The target is the molybdopterin synthase sulfur carrier subunit from the TACK group.

Target sequence: MMKIKVKFFALIRELAGTKEIEIECREGMKISDLLRELTNTLPDKFREYVFEGSEVSKSLIILVNGKGISEMKGLETELKDSDEIALLPPVSGG

Starting nanobody, numbered sequentially along the chain: DVQLVESGGGLVQPGGSLRLSCAASESLTDSTPMAWYRQGPGEQRELVAVIINPDMRIYADSVKGRFTISRDNAKNMVYLLMSNLRPEDTAVYYCNRGWNPPWGQGTQVTVSS

In silico complex, binder last:
Amino acid sequence: MMKIKVKFFALIRELAGTKEIEIECREGMKISDLLRELTNTLPDKFREYVFEGSEVSKSLIILVNGKGISEMKGLETELKDSDEIALLPPVSGG
Amino acid sequence: DVQLVESGGGLVQPGGSLRLSCAASESLTDSTPMAWYRQGPGEQRELVAVIINPDMRIYADSVKGRFTISRDNAKNMVYLLMSNLRPEDTAVYYCNRGWNPPWGQGTQVTVSS
């Protein structure tokens, strides 16, 4: 079993109703798996923000240990023990 | 029409332990996510722990390392083993498949010296 930390920032923290969770899971979990399970267990407002219909919202920023998943394998990025996942809203360029 | 009944709450001193039980009226499987939530006095309901399947569990940061969620599908039961309890854990605890209604009556846990 591996342990993953997920941190929620700004608006997403409010929608999730918590700032941080720990996940115990088998190796091989992907970002897509993580998001699906979170939307099943967190408030509906969180799901409505994370997904636009059946697809992950393009507004959602997902970091793995500070690195954006677009620089990795996107939603197919495989998580490793002790990874820290951050979910953030887009940075507003004021 | 799944009915979920929480039990096992009570008064306990800080540092103590309790095991909460959730009895389901219908069969549970390893693919049926089950969760514990809690609501403290004057607070919003918050996630405590989730068991997604045998290989995946989720814990709120405030309870990680102290609480363990488990299930026994043969008995249609979900459990929350709480250890090293703190006054901040005082709340009504609810079992549910997810965040959506309906909610059961819950079971009161009070941690006080």

All structures and effects described here come from computational prediction rather than measurement.

The first mutant carries D55G in the nanobody's CDR2. Binding-wise, it is predicted to be severely impaired. D55 lies against target loop residue R26, forming a salt bridge and a backbone hydrogen bond with it. Glycine gives up the charge and loosens the backbone, and either could explain why the model can no longer place the nanobody reliably. The starting sequence remains the working design.

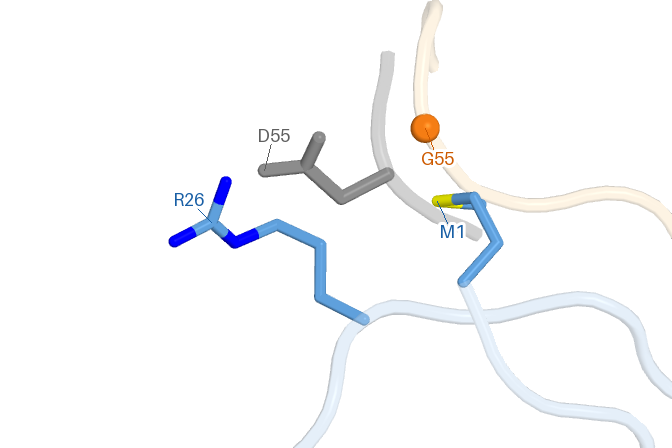
D55G near target M1 and R26, with the old side chain in gray, the new one in orange and target residues in blue. The close-ups each come from a single predicted structure, whose polar contacts are dashed; the text follows the consensus of the predictions, so the two can differ.

The next mutant combines W99L and N100F in CDR3, and its predicted classification is strongly affinity-reducing. W99 rests on target P43, while N100 only grazes target D44. Leucine lacks the broad ring that suits a proline surface, and phenylalanine offers an acid no polar partner. The binding arrangement becomes uncertain, and the two effects cannot be separated.

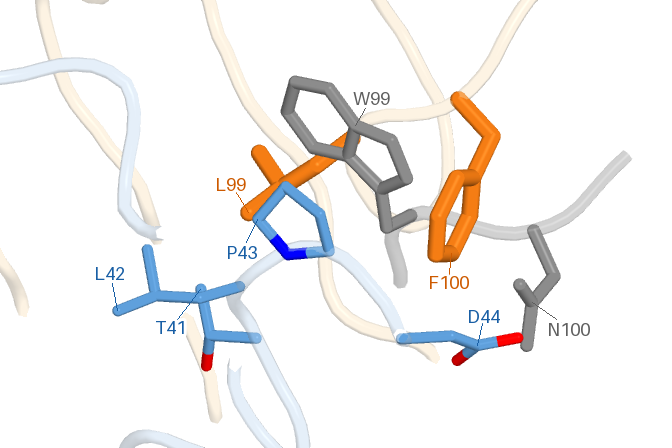
W99L and N100F beside target T41, L42, P43 and D44.

In terms of predicted binding, N53K with Y59F, both in CDR2, is an improvement over the working design. N53 has no lasting partner, whereas K53 forms a salt bridge with E37 on the target's helix. F59 keeps the tyrosine's backbone hydrogen bond to target E22 and its contact with E24, so the hydroxyl seems dispensable. The new charge pair is a plausible source of the gain, though it is not tested alone. Both replacements carry forward.

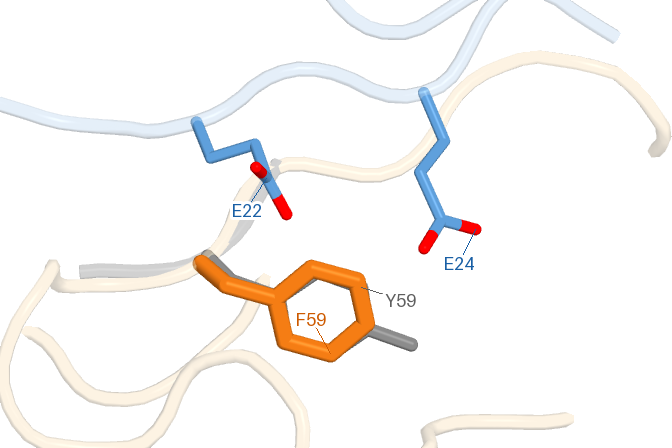
Y59F next to target E22 and E24.

The N100G mutant is predicted to bind far more weakly. In the working design, N100 hydrogen-bonds to target D44; with glycine, the model finds no dependable arrangement for the complex. The lost bond may contribute, but so may added flexibility in CDR3, directly beside the nanobody's W99.

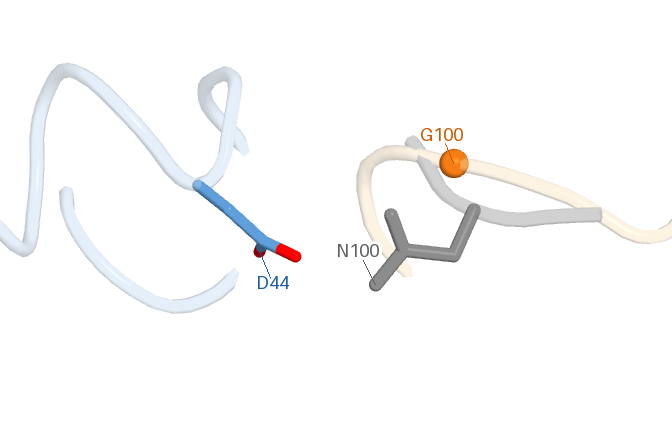
N100G near target D44, with the mutant laid onto the earlier design's pose.

V50I, D55Y and N100D together are classed as sharply reducing predicted affinity. Isoleucine adds bulk where V50 meets target T41, tyrosine removes the charge that pairs with target R26, and aspartate puts an acid where N100 bonds to the acidic target D44. Any of these could be costly, and the predicted placement is too uncertain to show which.

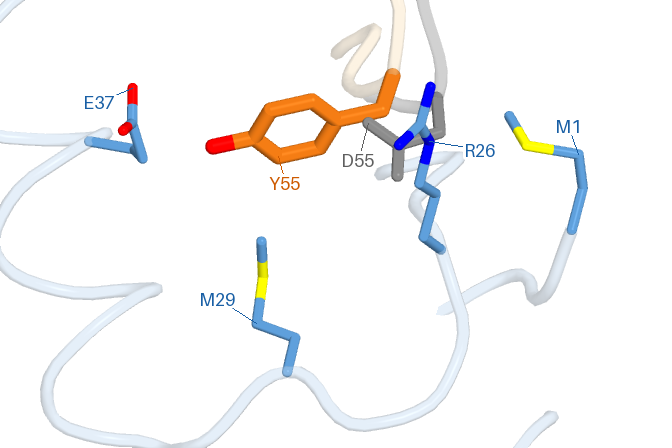
D55Y with target M1, R26, M29 and E37.

The mutant with V50N, K53S and N100K is a predicted step forward in binding. N50 keeps the valine's contact with target T41 and adds a hydrogen bond, as suits a partner with both a methyl and a hydroxyl. Nanobody L47 now settles against target T41 and L42, and W99 gains a backbone hydrogen bond to target N40.

Neither S53 nor K100 holds a persistent contact, so the salt bridge to target E37 and the bond to target D44 both prove dispensable here. The earlier glycine result may therefore owe more to flexibility. A closer fit around the end of the target's helix could explain this gain, though no single replacement can be credited. All three enter the working design.

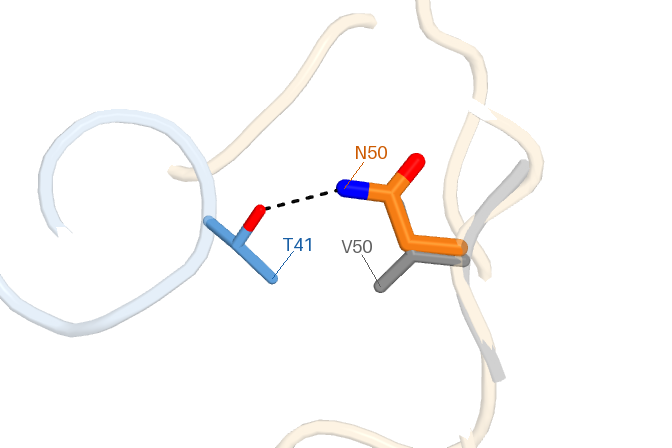
V50N beside target T41.

With D55I, I58L and F59W, modelled binding is heavily impaired. I55 keeps the backbone bond and contact with target R26 but cannot form the salt bridge. L58 meets target I21 and I23 just as isoleucine does, and W59 keeps the backbone bond to target E22 while also touching E24. The missing charge pair is the clearest loss, although the altered shapes at 58 and 59 may also matter.

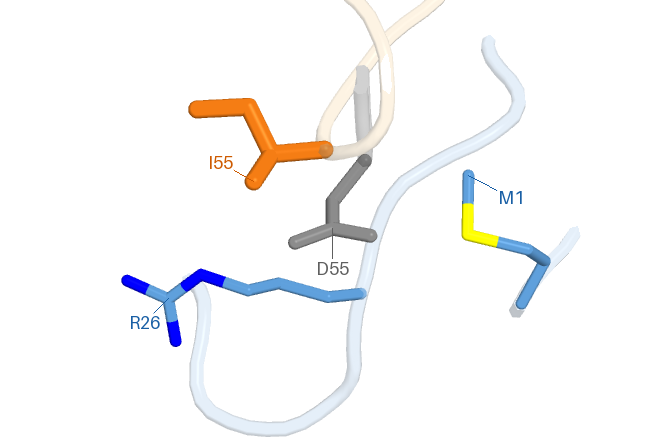
D55I near target M1 and R26.

Pairing R57K with F59Y gives a mutant predicted to be affinity-reducing. K57 preserves the arginine's backbone hydrogen bond to target E24. Y59 preserves the one to target E22 and adds side-chain contact with E24. No contact is lost, so the contacts leave this decline unexplained.

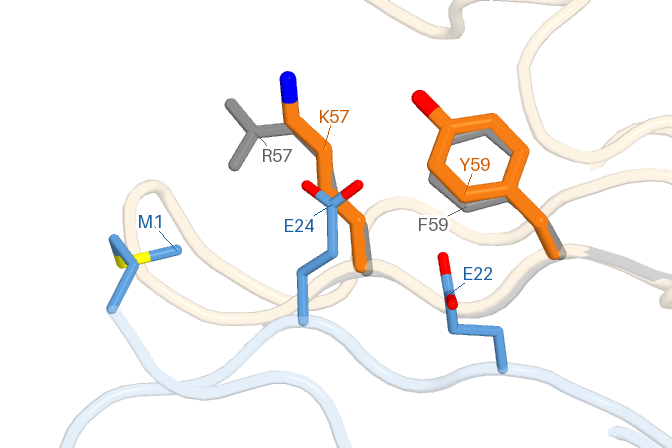
F59Y and R57K with target M1, E22 and E24.

For predicted binding, I58W is a long step backward from the working design. I58 fits against I21 and I23, the hydrophobic side chains of the target strand that CDR2 pairs with. With tryptophan, no trustworthy complex emerges. The ring is probably too large to fit there while the neighboring backbone hydrogen bonds stay in place.

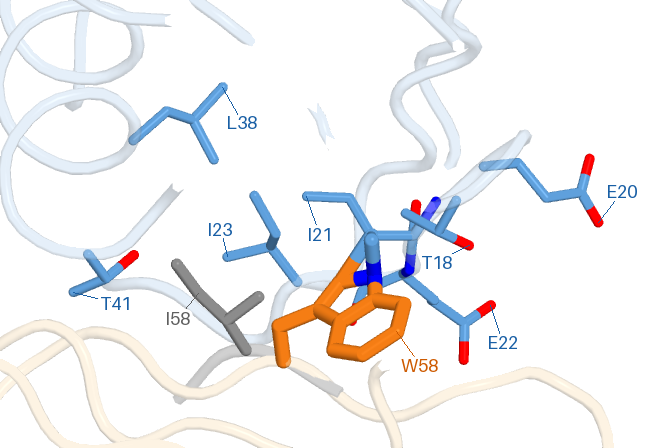
I58W among target T18, E20, I21, E22, I23, L38 and T41.

The D55Q mutant shows impaired binding in the prediction. Glutamine retains the backbone bond and side-chain contact with target R26, but its neutral amide cannot make a salt bridge. As a lone replacement, it suggests that the aspartate's charge, perhaps along with its short reach, is worth keeping.

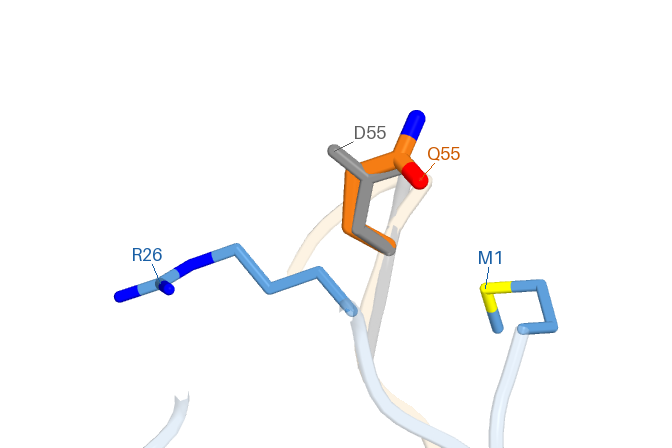
D55Q beside target M1 and R26.

The mutant combining I58V, F59S and G98P has a computed classification of strongly affinity-reducing. Valine offers less surface to target I21 and I23. Serine removes the ring from a residue whose backbone bonds to target E22, and proline constrains CDR3 where G98 skims target N40. The model cannot settle on a placement, and the cause could lie in either loop.

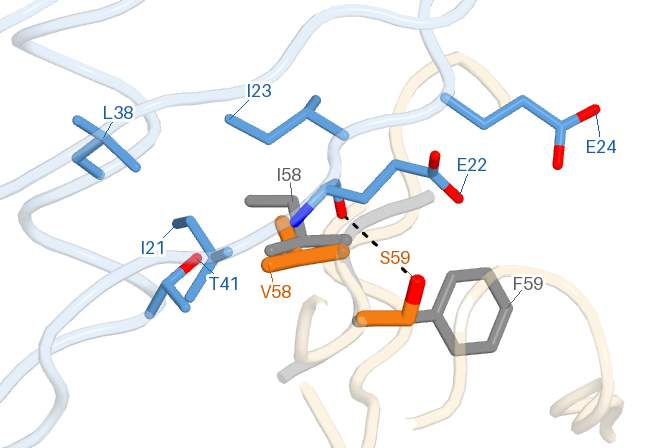
I58V and F59S with target I21, E22, I23, E24, L38 and T41.

R57K with G98Y is expected to bind less well than the working design. K57 again keeps the backbone bond to target E24. Y98 makes fuller contact with target N40 than glycine does, but W99 loses its backbone bond to that residue, perhaps because the new side chain displaces CDR3. Both mutants containing R57K fall behind, though neither isolates its effect.

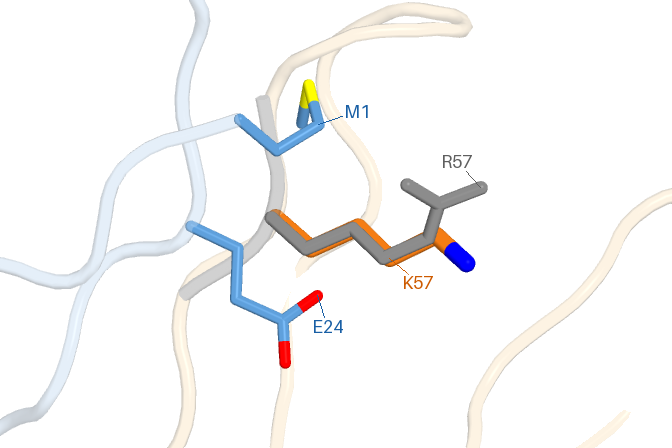
R57K near target M1 and E24.

Binding-wise, the mutant with M56K and G98A is predicted to be greatly impaired. M56 reaches target I23, M29 and E37. Lysine forms a salt bridge with E37 and touches target C25 but leaves I23 and M29, probably a poor trade at a largely hydrophobic site. A98 has no stable partner, and W99 again loses its backbone bond to target N40. A new contact between nanobody I58 and target T41 does not make up the difference.

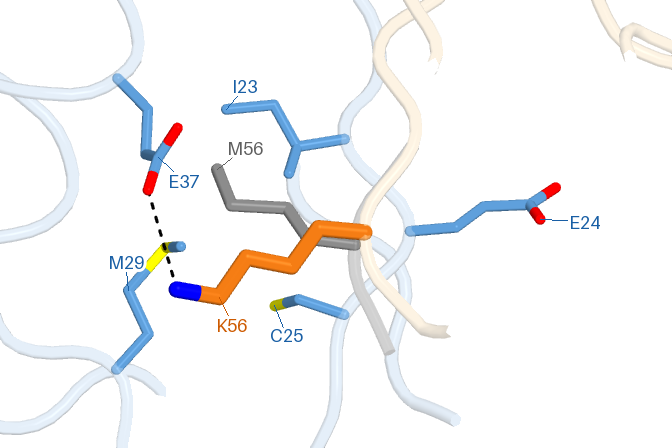
M56K among target I23, E24, C25, M29 and E37.

I52D, F59K and W99L make a mutant classed as much lower in predicted affinity. Aspartate brings a like charge to where I52 touches target E37. Lysine replaces the ring at 59, on the stretch paired with target E22, and leucine shrinks the side chain covering target L42 and P43. As in the earlier mutant containing W99L, the binding mode is unresolved, and the loss cannot be assigned to one replacement.

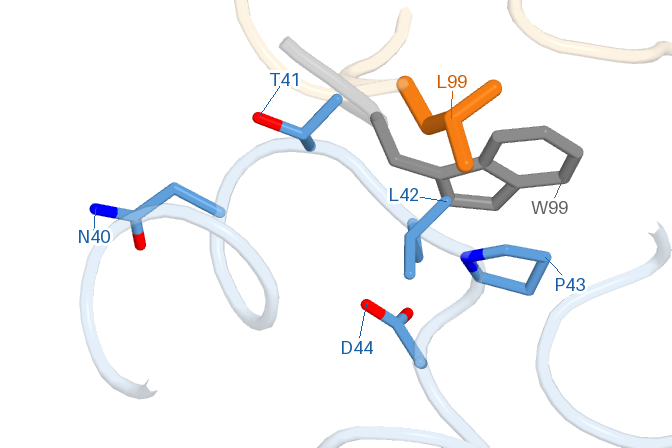
W99L near target N40, T41, L42, P43 and D44, with the mutant laid onto the earlier design's pose.

In terms of modelled binding, D55E with F59L is a major setback. E55 keeps the aspartate's contacts with target R26, salt bridge included, and L59 keeps the backbone bond to target E22, so the contacts do not account for the result. The longer acid may fit less well, or the ring at 59 may help hold CDR2 in shape.

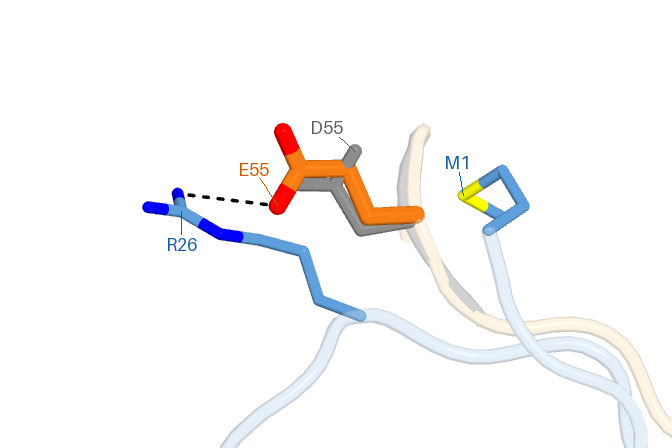
D55E beside target M1 and R26.

The I52H mutant is predicted to have improved binding. Isoleucine can only lean against target E37, whereas histidine keeps that contact and adds a hydrogen bond. A polar ring likely suits this acidic part of the helix better than a purely hydrophobic side chain. The gain comes even though D55 loses its backbone bond to target R26, and I52H joins the working design.

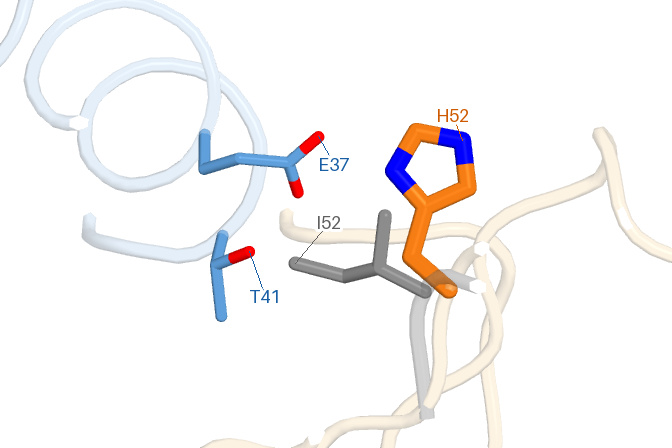
I52H with target E37 and T41.

The mutant with H52A, R97V and G98L is classified as markedly affinity-reducing in the model. Alanine loses the hydrogen bond to target E37 and scarcely reaches it. V97 gives up the arginine's faint contact with target N40. L98 presses against N40, but W99 loses its backbone bond there, as it does with tyrosine or alanine at 98. D55 also parts from target M1. Both CDR2 and CDR3 probably contribute to the decline.

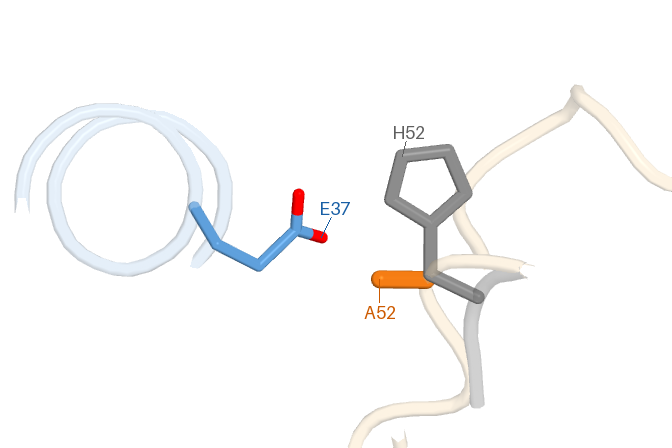
H52A next to target E37.

The best design overall is the one reached with I52H, which differs from the start by V50N, I52H, N53S, Y59F and N100K. It is predicted to bind far better than the starting nanobody, and its interface is modelled with confidence.

Final sequence: DVQLVESGGGLVQPGGSLRLSCAASESLTDSTPMAWYRQGPGEQRELVANIHSPDMRIFADSVKGRFTISRDNAKNMVYLLMSNLRPEDTAVYYCNRGWKPPWGQGTQVTVSS

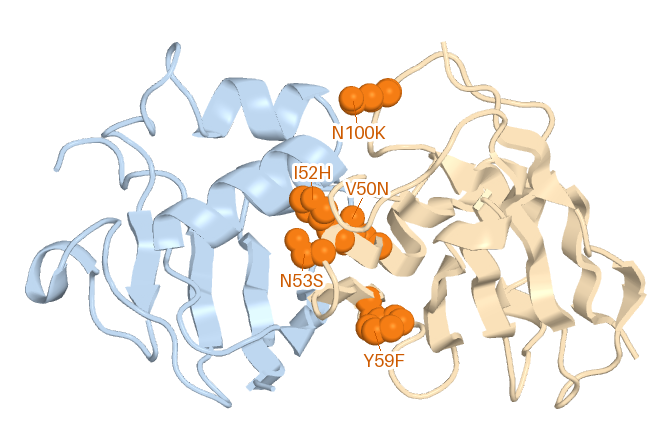
The final complex, with the target in pale blue, the nanobody in pale orange and the side chains that differ from the start as orange spheres.

The predictions favor a binder that pairs with the target's strand while gripping the end of its helix. Along the strand, nanobody R57, F59 and D61 make backbone hydrogen bonds to target E24, E22 and E20. The hydrophobic patch of target I21, I23 and M29 is best served by isoleucine at 58 and methionine at 56. Aspartate is preferred at 55, beside target M1 and R26, although its salt bridge is not evident in the final model. Nanobody D61 and K64 sit near like charges, target E20 and K5, and remain untested.

On the helix, the predictions favor side chains that combine close contact with hydrogen bonding: histidine at 52 for target E37 and, on less direct evidence, asparagine at 50 for target T41. Framework Y37 bonds to the backbone of T41, and L47 covers target T41 and L42. In CDR3, tryptophan at 99 lies over target L42 and P43, and glycine at 98 appears to let it bond to the backbone of target N40. Positions 53 and 100 need no direct contact.

The clearest things to avoid are a bulky ring at 58, glycine at 100, and glycine or glutamine at 55. Combined mutants also argue against lysine at 56 or 57, acid at 52, any side chain at 98, and removing the rings at 59 and 99. An extra salt bridge or contact is not enough to raise predicted affinity when it comes at the expense of the hydrophobic fit or the bond to target N40.